# A minibinder for 6-carboxy-5,6,7,8-tetrahydropterin synthase

The starting design is a 70-residue minibinder that lays two helices against strands and loops of its target, 6-carboxy-5,6,7,8-tetrahydropterin synthase from Pseudovibrio. All structures and binding outcomes here are computed predictions, and none comes from an experiment.

Target sequence: MYSVEISNHIMIAHSLKGEVFGPASQLHGLTAHVHVAIYAEELDENGIVIDIGNALDVLAEILHPFNYKNLDDLPQFRGRNTTVDFLCSYIYQRVCDAAYLHKLGREPGELSKVRVSISENPNARASYEAPLTASEAHE

Starting design: SMTEYERKREAFLAISEIMARFVEKLRRVNPDMTDEEADRMLDSFQDSFADWNGITAAELEEFKAAFRAQ

This is the structural model for those sequences.
């Protein structure tokens, strides 16, 4: 299947709950790189998966509330451990929501899946990948 | 004709200023943050930047010292 991948970055602070995290259990800062891949079985009438400009705008809008923030203070993460693993799935759902709000410029039913990857350094990344799903609308 | 070292140094000093301002903002909303905690947070931002920009351990030590001297 075809895909378009775009990326952006954020500068955040957070602390990770649990003794397993060692020094990361204290409030610390980092730059993280976020990658979003959007997949389709077929190209559209223009021969593309989606408009890259729309995808970049959607990602920037999703990331804007996190950038230059302490994630520990954000109400949307209350009670959650903001690991890169969790953030991948959170951003994945925000991308799906944007698709169902028609912000990607292509009907969500024509797209097959989304993959979100986050790297805190160049040597490792975490990912979440699943078929497009509507958000739990009652949330 | 700026060397790679000079480019990295300029970028590090500029971003460190932004990071220090961000740490100051975090201190205002977290008054219990100690000077040691604030210093560690700035270090963690700088370490992350060095990882992403191929700054060696020796360069990083020099760049941190240069920033503190400003």
């Amino acid at each position: 299947m075809y895909s378009v991948e775009i990326s952006n970055h954020i500068m955040i602070a957070h602390s990770l709950k649990g003794e397993v995290f060692g020094p990361a259990s204290q409030l610390h800062g980092l730059t993280a790189h976020v990658h979003v891949a959007i997949y389709a079985e077929e190209l559209d009438e223009n021969g593309i998966v989606i408009d890259i400009g729309n995808a970049l705008d959607v990602l920037a809008e999703i990331l804007h509330p996190f950038n230059y923030k302490n994630l520990d203070d954000l109400p949307q993460f209350r009670g959650r451990n903001t690991t890169v693993d969790f953030l991948c799935s959170y951003i994945y759902q925000r991308v799906c929501d944007a698709a169902y709000l028609h912000k990607l410029g292509r009907e969500p039913g024509e797209l097959s899946k989304v993959r979100v990857s986050i790297s805190e350094n160049p040597n490792a990344r975490a990912s979440y990948e699943a078929p497009l799903t509507a958000s739990e609308a009652h949330e | 004709s700026m060397t790679e070292y000079e480019r990295k140094r300029e970028a590090f000093l500029a971003i460190s200023e932004i990071m220090a301002r961000f740490v100051e903002k975090l201190r205002r909303v977290n008054p219990d943050m100690t000077d040691e905690e604030a210093d560690r947070m700035l270090d963690s931002f700088q370490d992350s930047f060095a990882d992403w920009n191929g700054i060696t351990a020796a360069e990083l030590e020099e760049f941190k010292a240069a920033f503190r001297a400003q």

On binder helix 1, Ile15, Ile18, Met19 and Phe22 cover a patch formed by target Met11, Tyr68 and Lys69. On helix 2, Met41, Ser44, Phe45 and Ser48 follow the target from Leu27 to Thr31, while Trp52 lies against target Thr31, His33 and the stretch from Ser119 to Pro122. Each variant is built on, and compared with, the best design so far, called the parent sequence.

## M41L

Binder Met41, on helix 2, rests against target Leu27. What happens when leucine replaces it?

Result: Predicted affinity increases greatly, and M41L enters the parent sequence. Leu41 touches target His28 as well as Leu27. Its branched, less flexible side chain probably fits this surface more snugly.

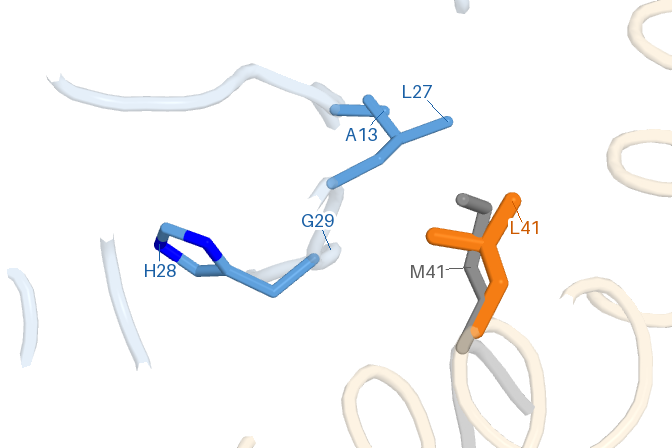
M41L beside target Ala13, Leu27, His28 and Gly29, with the old side chain gray, the new one orange and target residues blue. The close-ups each come from a single predicted structure, whose polar contacts are dashed; the text goes by what most predictions agree on, which may be fewer bonds.

## F22Y/D51Y

Binder Phe22 on helix 1 contacts target Met11, Tyr68 and Lys69, while Asp51 on helix 2 grazes target Asn121 and Pro122. How does tyrosine at both positions fare?

Result: The variant is predicted to bind worse and is set aside. Tyr51 lies against target Asn121 and Pro122 and hydrogen-bonds to Asn123, and binder Leu26 reaches target Lys69. Tyr22, however, keeps only target Tyr68, a loss that may outweigh those gains.

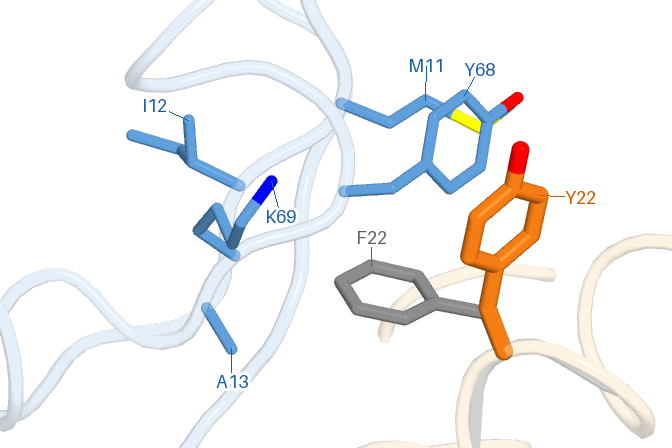
F22Y with target Met11, Ile12, Ala13, Tyr68 and Lys69.

## I15V/F22Y

Binder Ile15 and Phe22, both on helix 1, share target Met11. What if valine at 15 accompanies tyrosine at 22?

Result: Predicted affinity decreases sharply, so the parent sequence stands. Val15 has no lasting target contact, and Tyr22 again meets only target Tyr68. Uncovering target Met11 is a plausible cause, though neither substitution is tested alone.

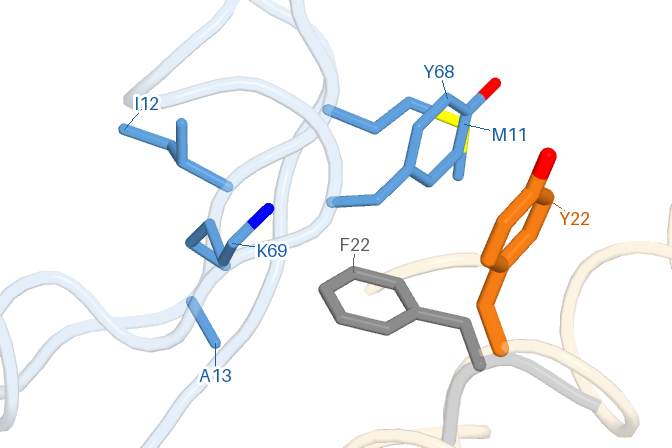
F22Y near target Met11, Ile12, Ala13, Tyr68 and Lys69.

## D51E

Binder Asp51 only skims target Asn121 and Pro122. Does the longer glutamate make a difference?

Result: Predicted affinity is about the same, and Asp51 stays. Glu51 settles against both loop residues, which suggests that extra contact here is worth little.

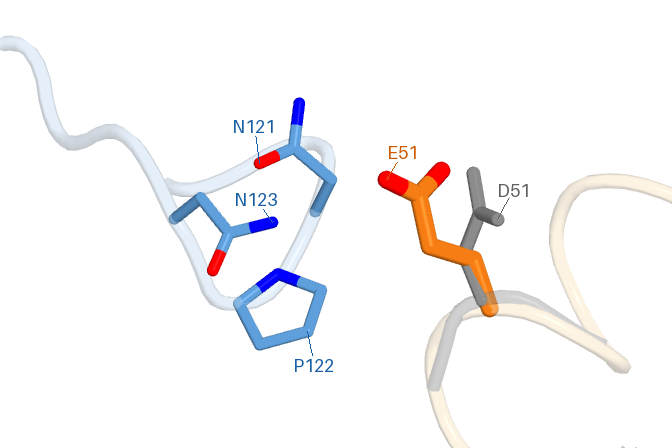
D51E beside target Asn121, Pro122 and Asn123.

## S44L

On helix 2, binder Ser44 touches target His28 and hydrogen-bonds to the backbone of Gly29. What does leucine do here?

Result: The calculation strongly disfavors it, and Ser44 is retained. The binder can no longer be placed reliably. Leucine's side chain cannot form the hydrogen bond and is probably too bulky so close to the strand.

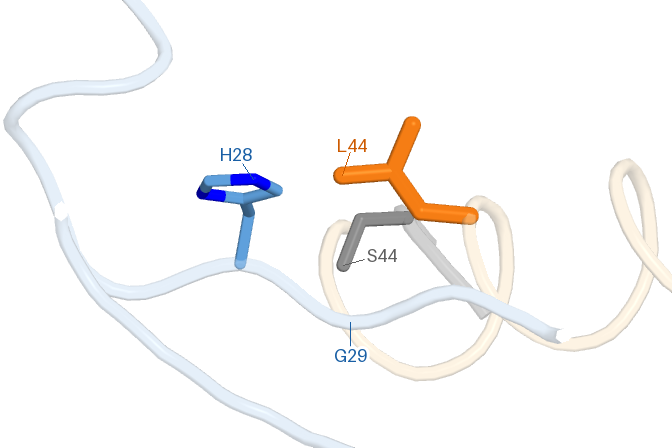
S44L with target His28 and Gly29.

## I15L

Binder Ile15 leans on target Met11. How does its isomer leucine compare?

Result: The variant is predicted to bind about as well and is not adopted. Leu15 only brushes target Met11, and binder Phe22 loses that contact, while binder Met19 gains target Tyr68. These shifts may offset one another.

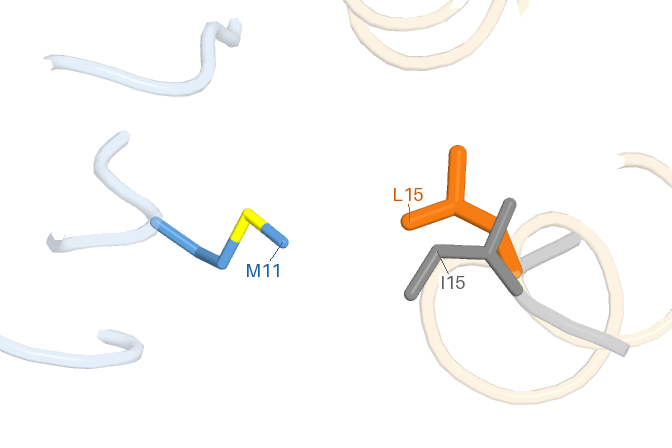
I15L next to target Met11.

## W52F

Binder Trp52, on helix 2, hydrogen-bonds to the target backbone at Thr31 and Glu120 and lies against His33 and Ser119 through Pro122. What follows from a change to phenylalanine?

Result: The variant is predicted to bind far more weakly, so Trp52 stays. Phe52 keeps the same packing partners but loses the hydrogen bonds. Tryptophan's indole NH, which phenylalanine lacks, therefore appears important.

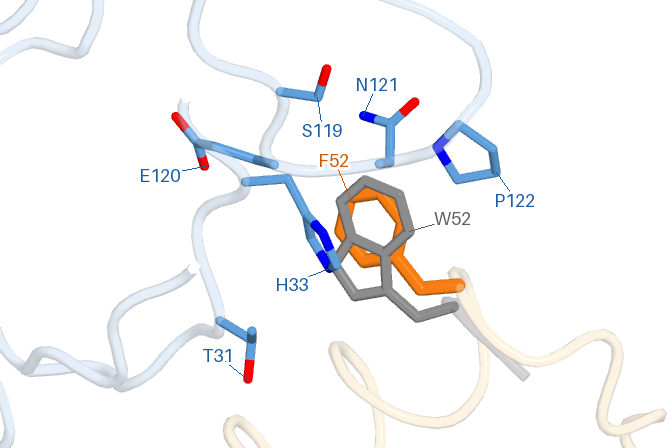
W52F among target Thr31, His33 and Ser119 through Pro122.

## F45V/W52Q

On helix 2, binder Phe45 covers target Met11, Ile12, Gly29 and Leu30, and Trp52 bonds to target Thr31 and Glu120. How do valine and glutamine serve in their places?

Result: The pair is heavily disfavored by the calculation and is dropped. No dependable binding arrangement emerges. Removing both aromatic rings likely strips away much of the packing, but their shares cannot be separated.

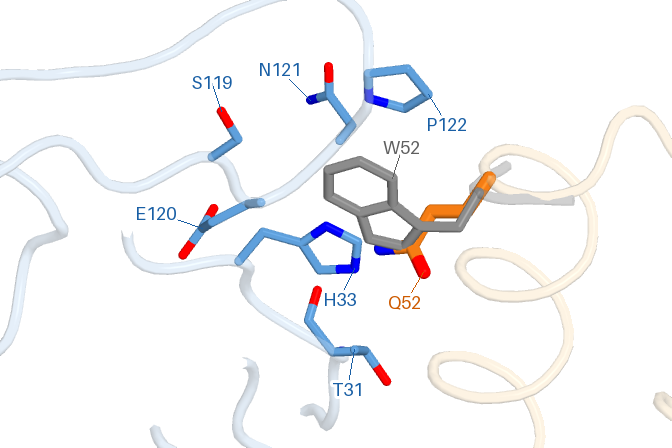
W52Q laid onto the parent sequence's pose, with target Thr31, His33 and Ser119 through Pro122.

## V29H

Binder Val29, on helix 1, makes glancing contact with target Asp73. What is the effect of histidine?

Result: Predicted affinity is essentially unchanged, and Val29 remains. His29 finds no stable partner on the target, so this position seems peripheral.

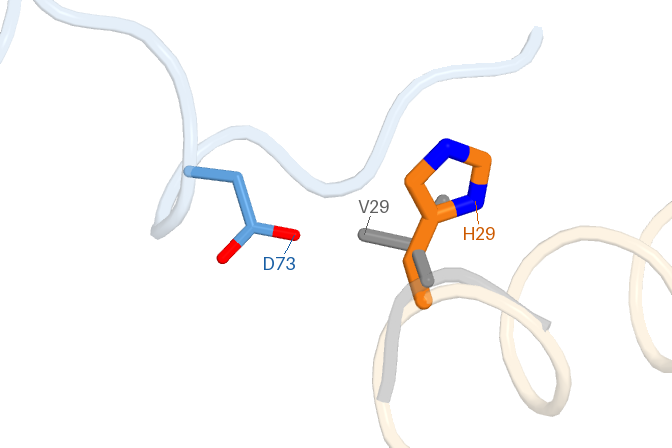
V29H near target Asp73.

## M33W/W52T

Binder Met33, in a loop, just reaches target Leu27, while binder Trp52 sits by target Thr31 and Glu120. What if 33 becomes tryptophan and 52 threonine?

Result: The variant is predicted to bind much worse and is discarded. Its position on the target is uncertain. Given W52F, losing the indole at 52 could be explanation enough, leaving the effect of Trp33 unknown.

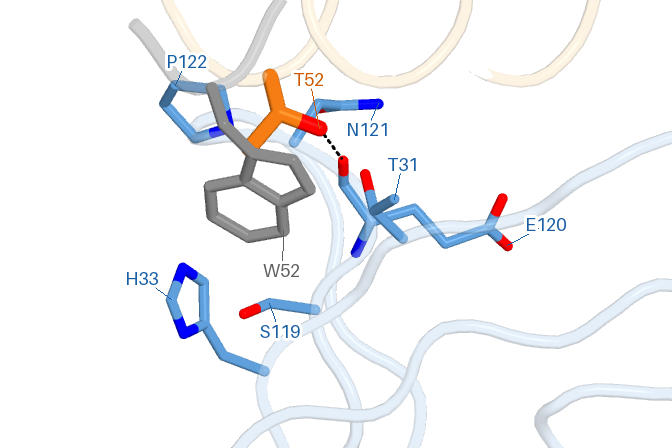
W52T with target Thr31, His33 and Ser119 through Pro122.

## F45L

Binder Phe45 presses on target Met11, Ile12, Gly29 and Leu30. How does the smaller leucine fare?

Result: The variant is predicted to bind more tightly and becomes the parent sequence. Leu45 gives up target Ile12 and keeps the other partners. The contacts alone do not explain the gain, although leucine may sit more easily against the strands.

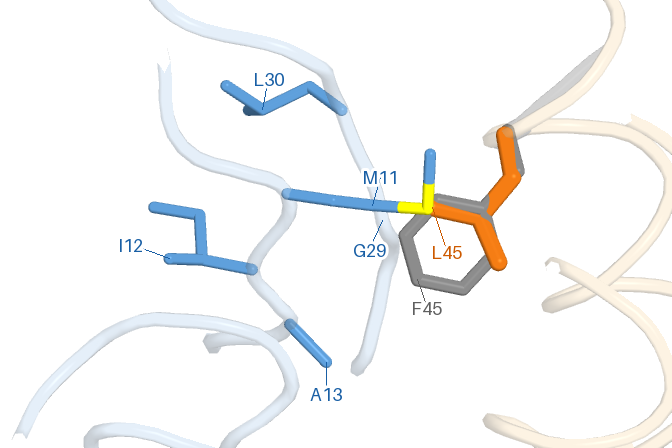
F45L against target Met11, Ile12, Ala13, Gly29 and Leu30.

## S48Y/W52K

Binder Ser48, on helix 2, touches target Leu30 and, like binder Trp52, hydrogen-bonds to the backbone of target Thr31. What comes of tyrosine at 48 and lysine at 52?

Result: Predicted affinity decreases steeply, and neither substitution is kept. The binder has no well-defined placement. Tyrosine may crowd the strand, while flexible, charged lysine is probably a poor stand-in for the indole.

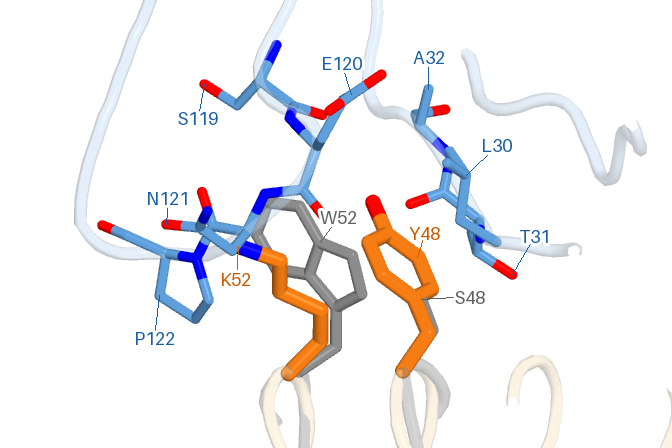
S48Y/W52K laid onto the parent sequence's pose, with target Leu30 through Ala32 and Ser119 through Pro122.

## L45H/S48M

Binder Leu45 contacts target Met11, Gly29 and Leu30, and binder Ser48 bonds to target Thr31. How do histidine and methionine compare?

Result: This variant is predicted to bind far worse, leaving the parent sequence as it is. The modelled complex is too uncertain to read contacts from. Histidine brings polarity to a hydrophobic patch and methionine removes a hydrogen-bonding hydroxyl, so either could be responsible.

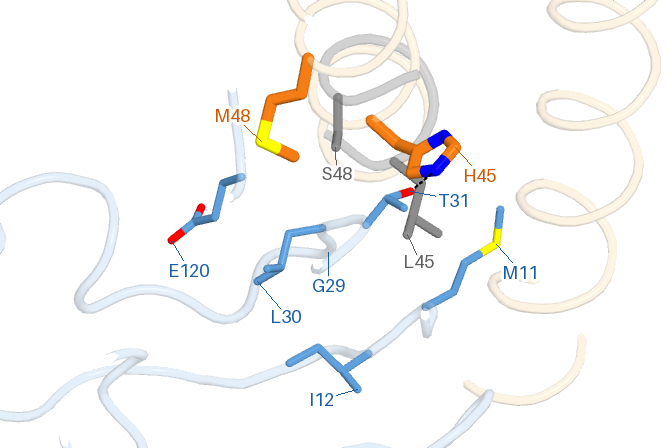
L45H/S48M with target Met11, Ile12, Gly29 through Thr31, and Glu120.

## L26H/R40T

Binder Leu26 on helix 1 touches target Asn70, and Arg40 on helix 2 hydrogen-bonds to target Gln26. What happens with histidine and threonine, respectively?

Result: The calculation strongly disfavors the pair, which is not carried forward. His26 contacts target Leu27 and Asn70, but Thr40 makes no persistent contact. The cost may come from the lost hydrogen bond, from burying a polar ring, or both.

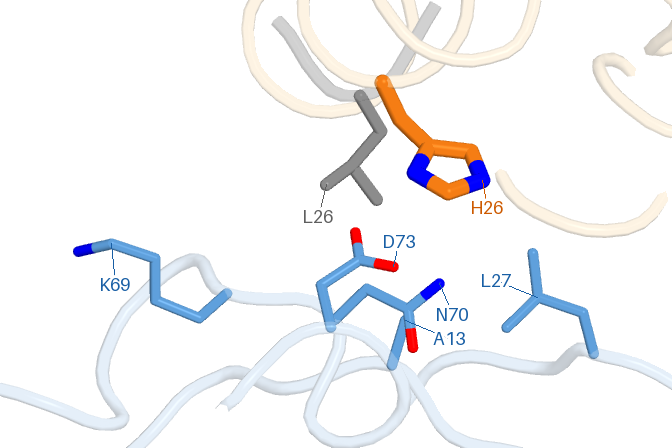
L26H among target Ala13, Leu27, Lys69, Asn70 and Asp73.

## I15Q/S48N

Binder Ile15 contacts target Met11, while binder Ser48 meets target Leu30 and the Thr31 backbone. What do the amides glutamine and asparagine do here?

Result: Predicted affinity increases, and both substitutions join the parent sequence. Asn48 keeps serine's contacts and adds a hydrogen bond to the backbone of target Glu120, while Gln15 only grazes target Met11. Binder Phe22 gains target Ala13, and binder Trp52 loses its packing against target Thr31. The added bond is a likely contributor, though no variant isolates it.

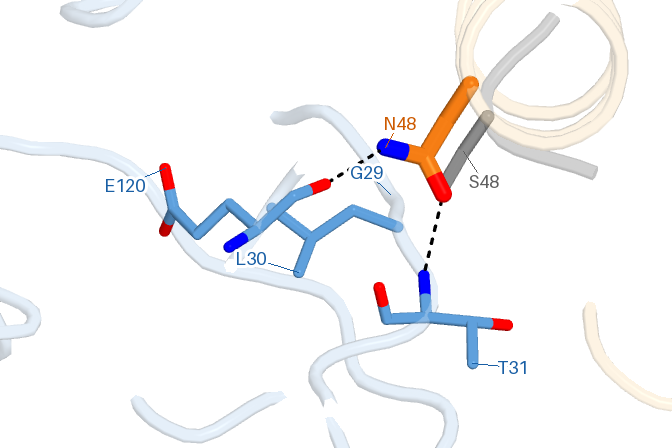
S48N beside target Gly29, Leu30, Thr31 and Glu120.

## L26V

Binder Leu26 now lies against target Lys69 and Asn70. Does shortening it to valine matter?

Result: Predicted affinity holds about level, and Leu26 stays. Val26 keeps only target Asn70, while binder Asn30 gains a hydrogen bond to target Asp73, perhaps compensating.

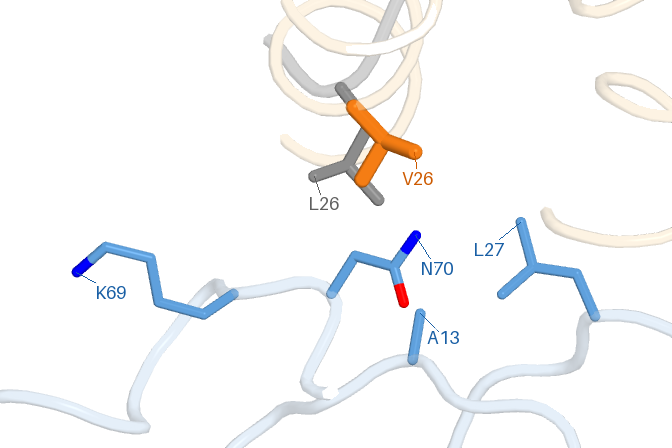
L26V with target Ala13, Leu27, Lys69 and Asn70.

## L41H

Binder Leu41 rests on target Leu27 and His28. How does histidine fare in its place?

Result: The variant is predicted to bind much more weakly, so Leu41 is kept. His41 still touches target Leu27 and hydrogen-bonds to its backbone, but loses His28. The polar bond apparently cannot make up for leucine's hydrophobic fit.

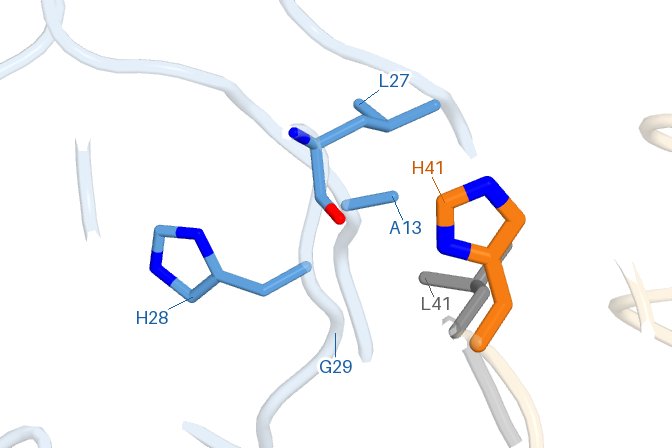
L41H beside target Ala13, Leu27, His28 and Gly29.

## The final design: I15Q/M41L/F45L/S48N

The best design of the series carries these four substitutions. It is predicted to bind far better than the starting design, and its interface is modelled with confidence.

Final sequence: SMTEYERKREAFLAQSEIMARFVEKLRRVNPDMTDEEADRLLDSLQDNFADWNGITAAELEEFKAAFRAQ

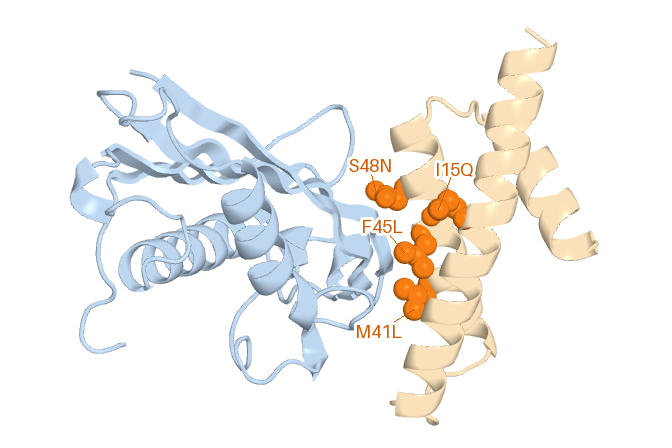
The whole final complex, with the target pale blue, the binder pale orange and the side chains that differ from the start as orange spheres.

## What this target wants from a binder

The predictions favor a helix 2 that combines hydrophobic packing with hydrogen bonds to the target backbone. Leucine is preferred at binder position 41, against target Leu27 and His28, and at 45, against target Met11, Gly29 and Leu30. Compact polar side chains suit the neighboring positions, with binder Ser44 bonding to target Gly29 and binder Asn48 to target Thr31 and Glu120. Position 52 calls for tryptophan, which offers both a broad ring and a hydrogen-bond donor.

On helix 1, the favored designs keep Phe22 across target Met11, Tyr68 and Lys69. Binder positions 15, 26, 29 and 51 each tolerate some change.

The calculation disfavors histidine at binder position 41, leucine at 44 and phenylalanine at 52. Variants with tyrosine at 22, valine or histidine at 45, a large residue at 48, or L26H/R40T are also predicted to bind worse, though that evidence comes only from paired substitutions.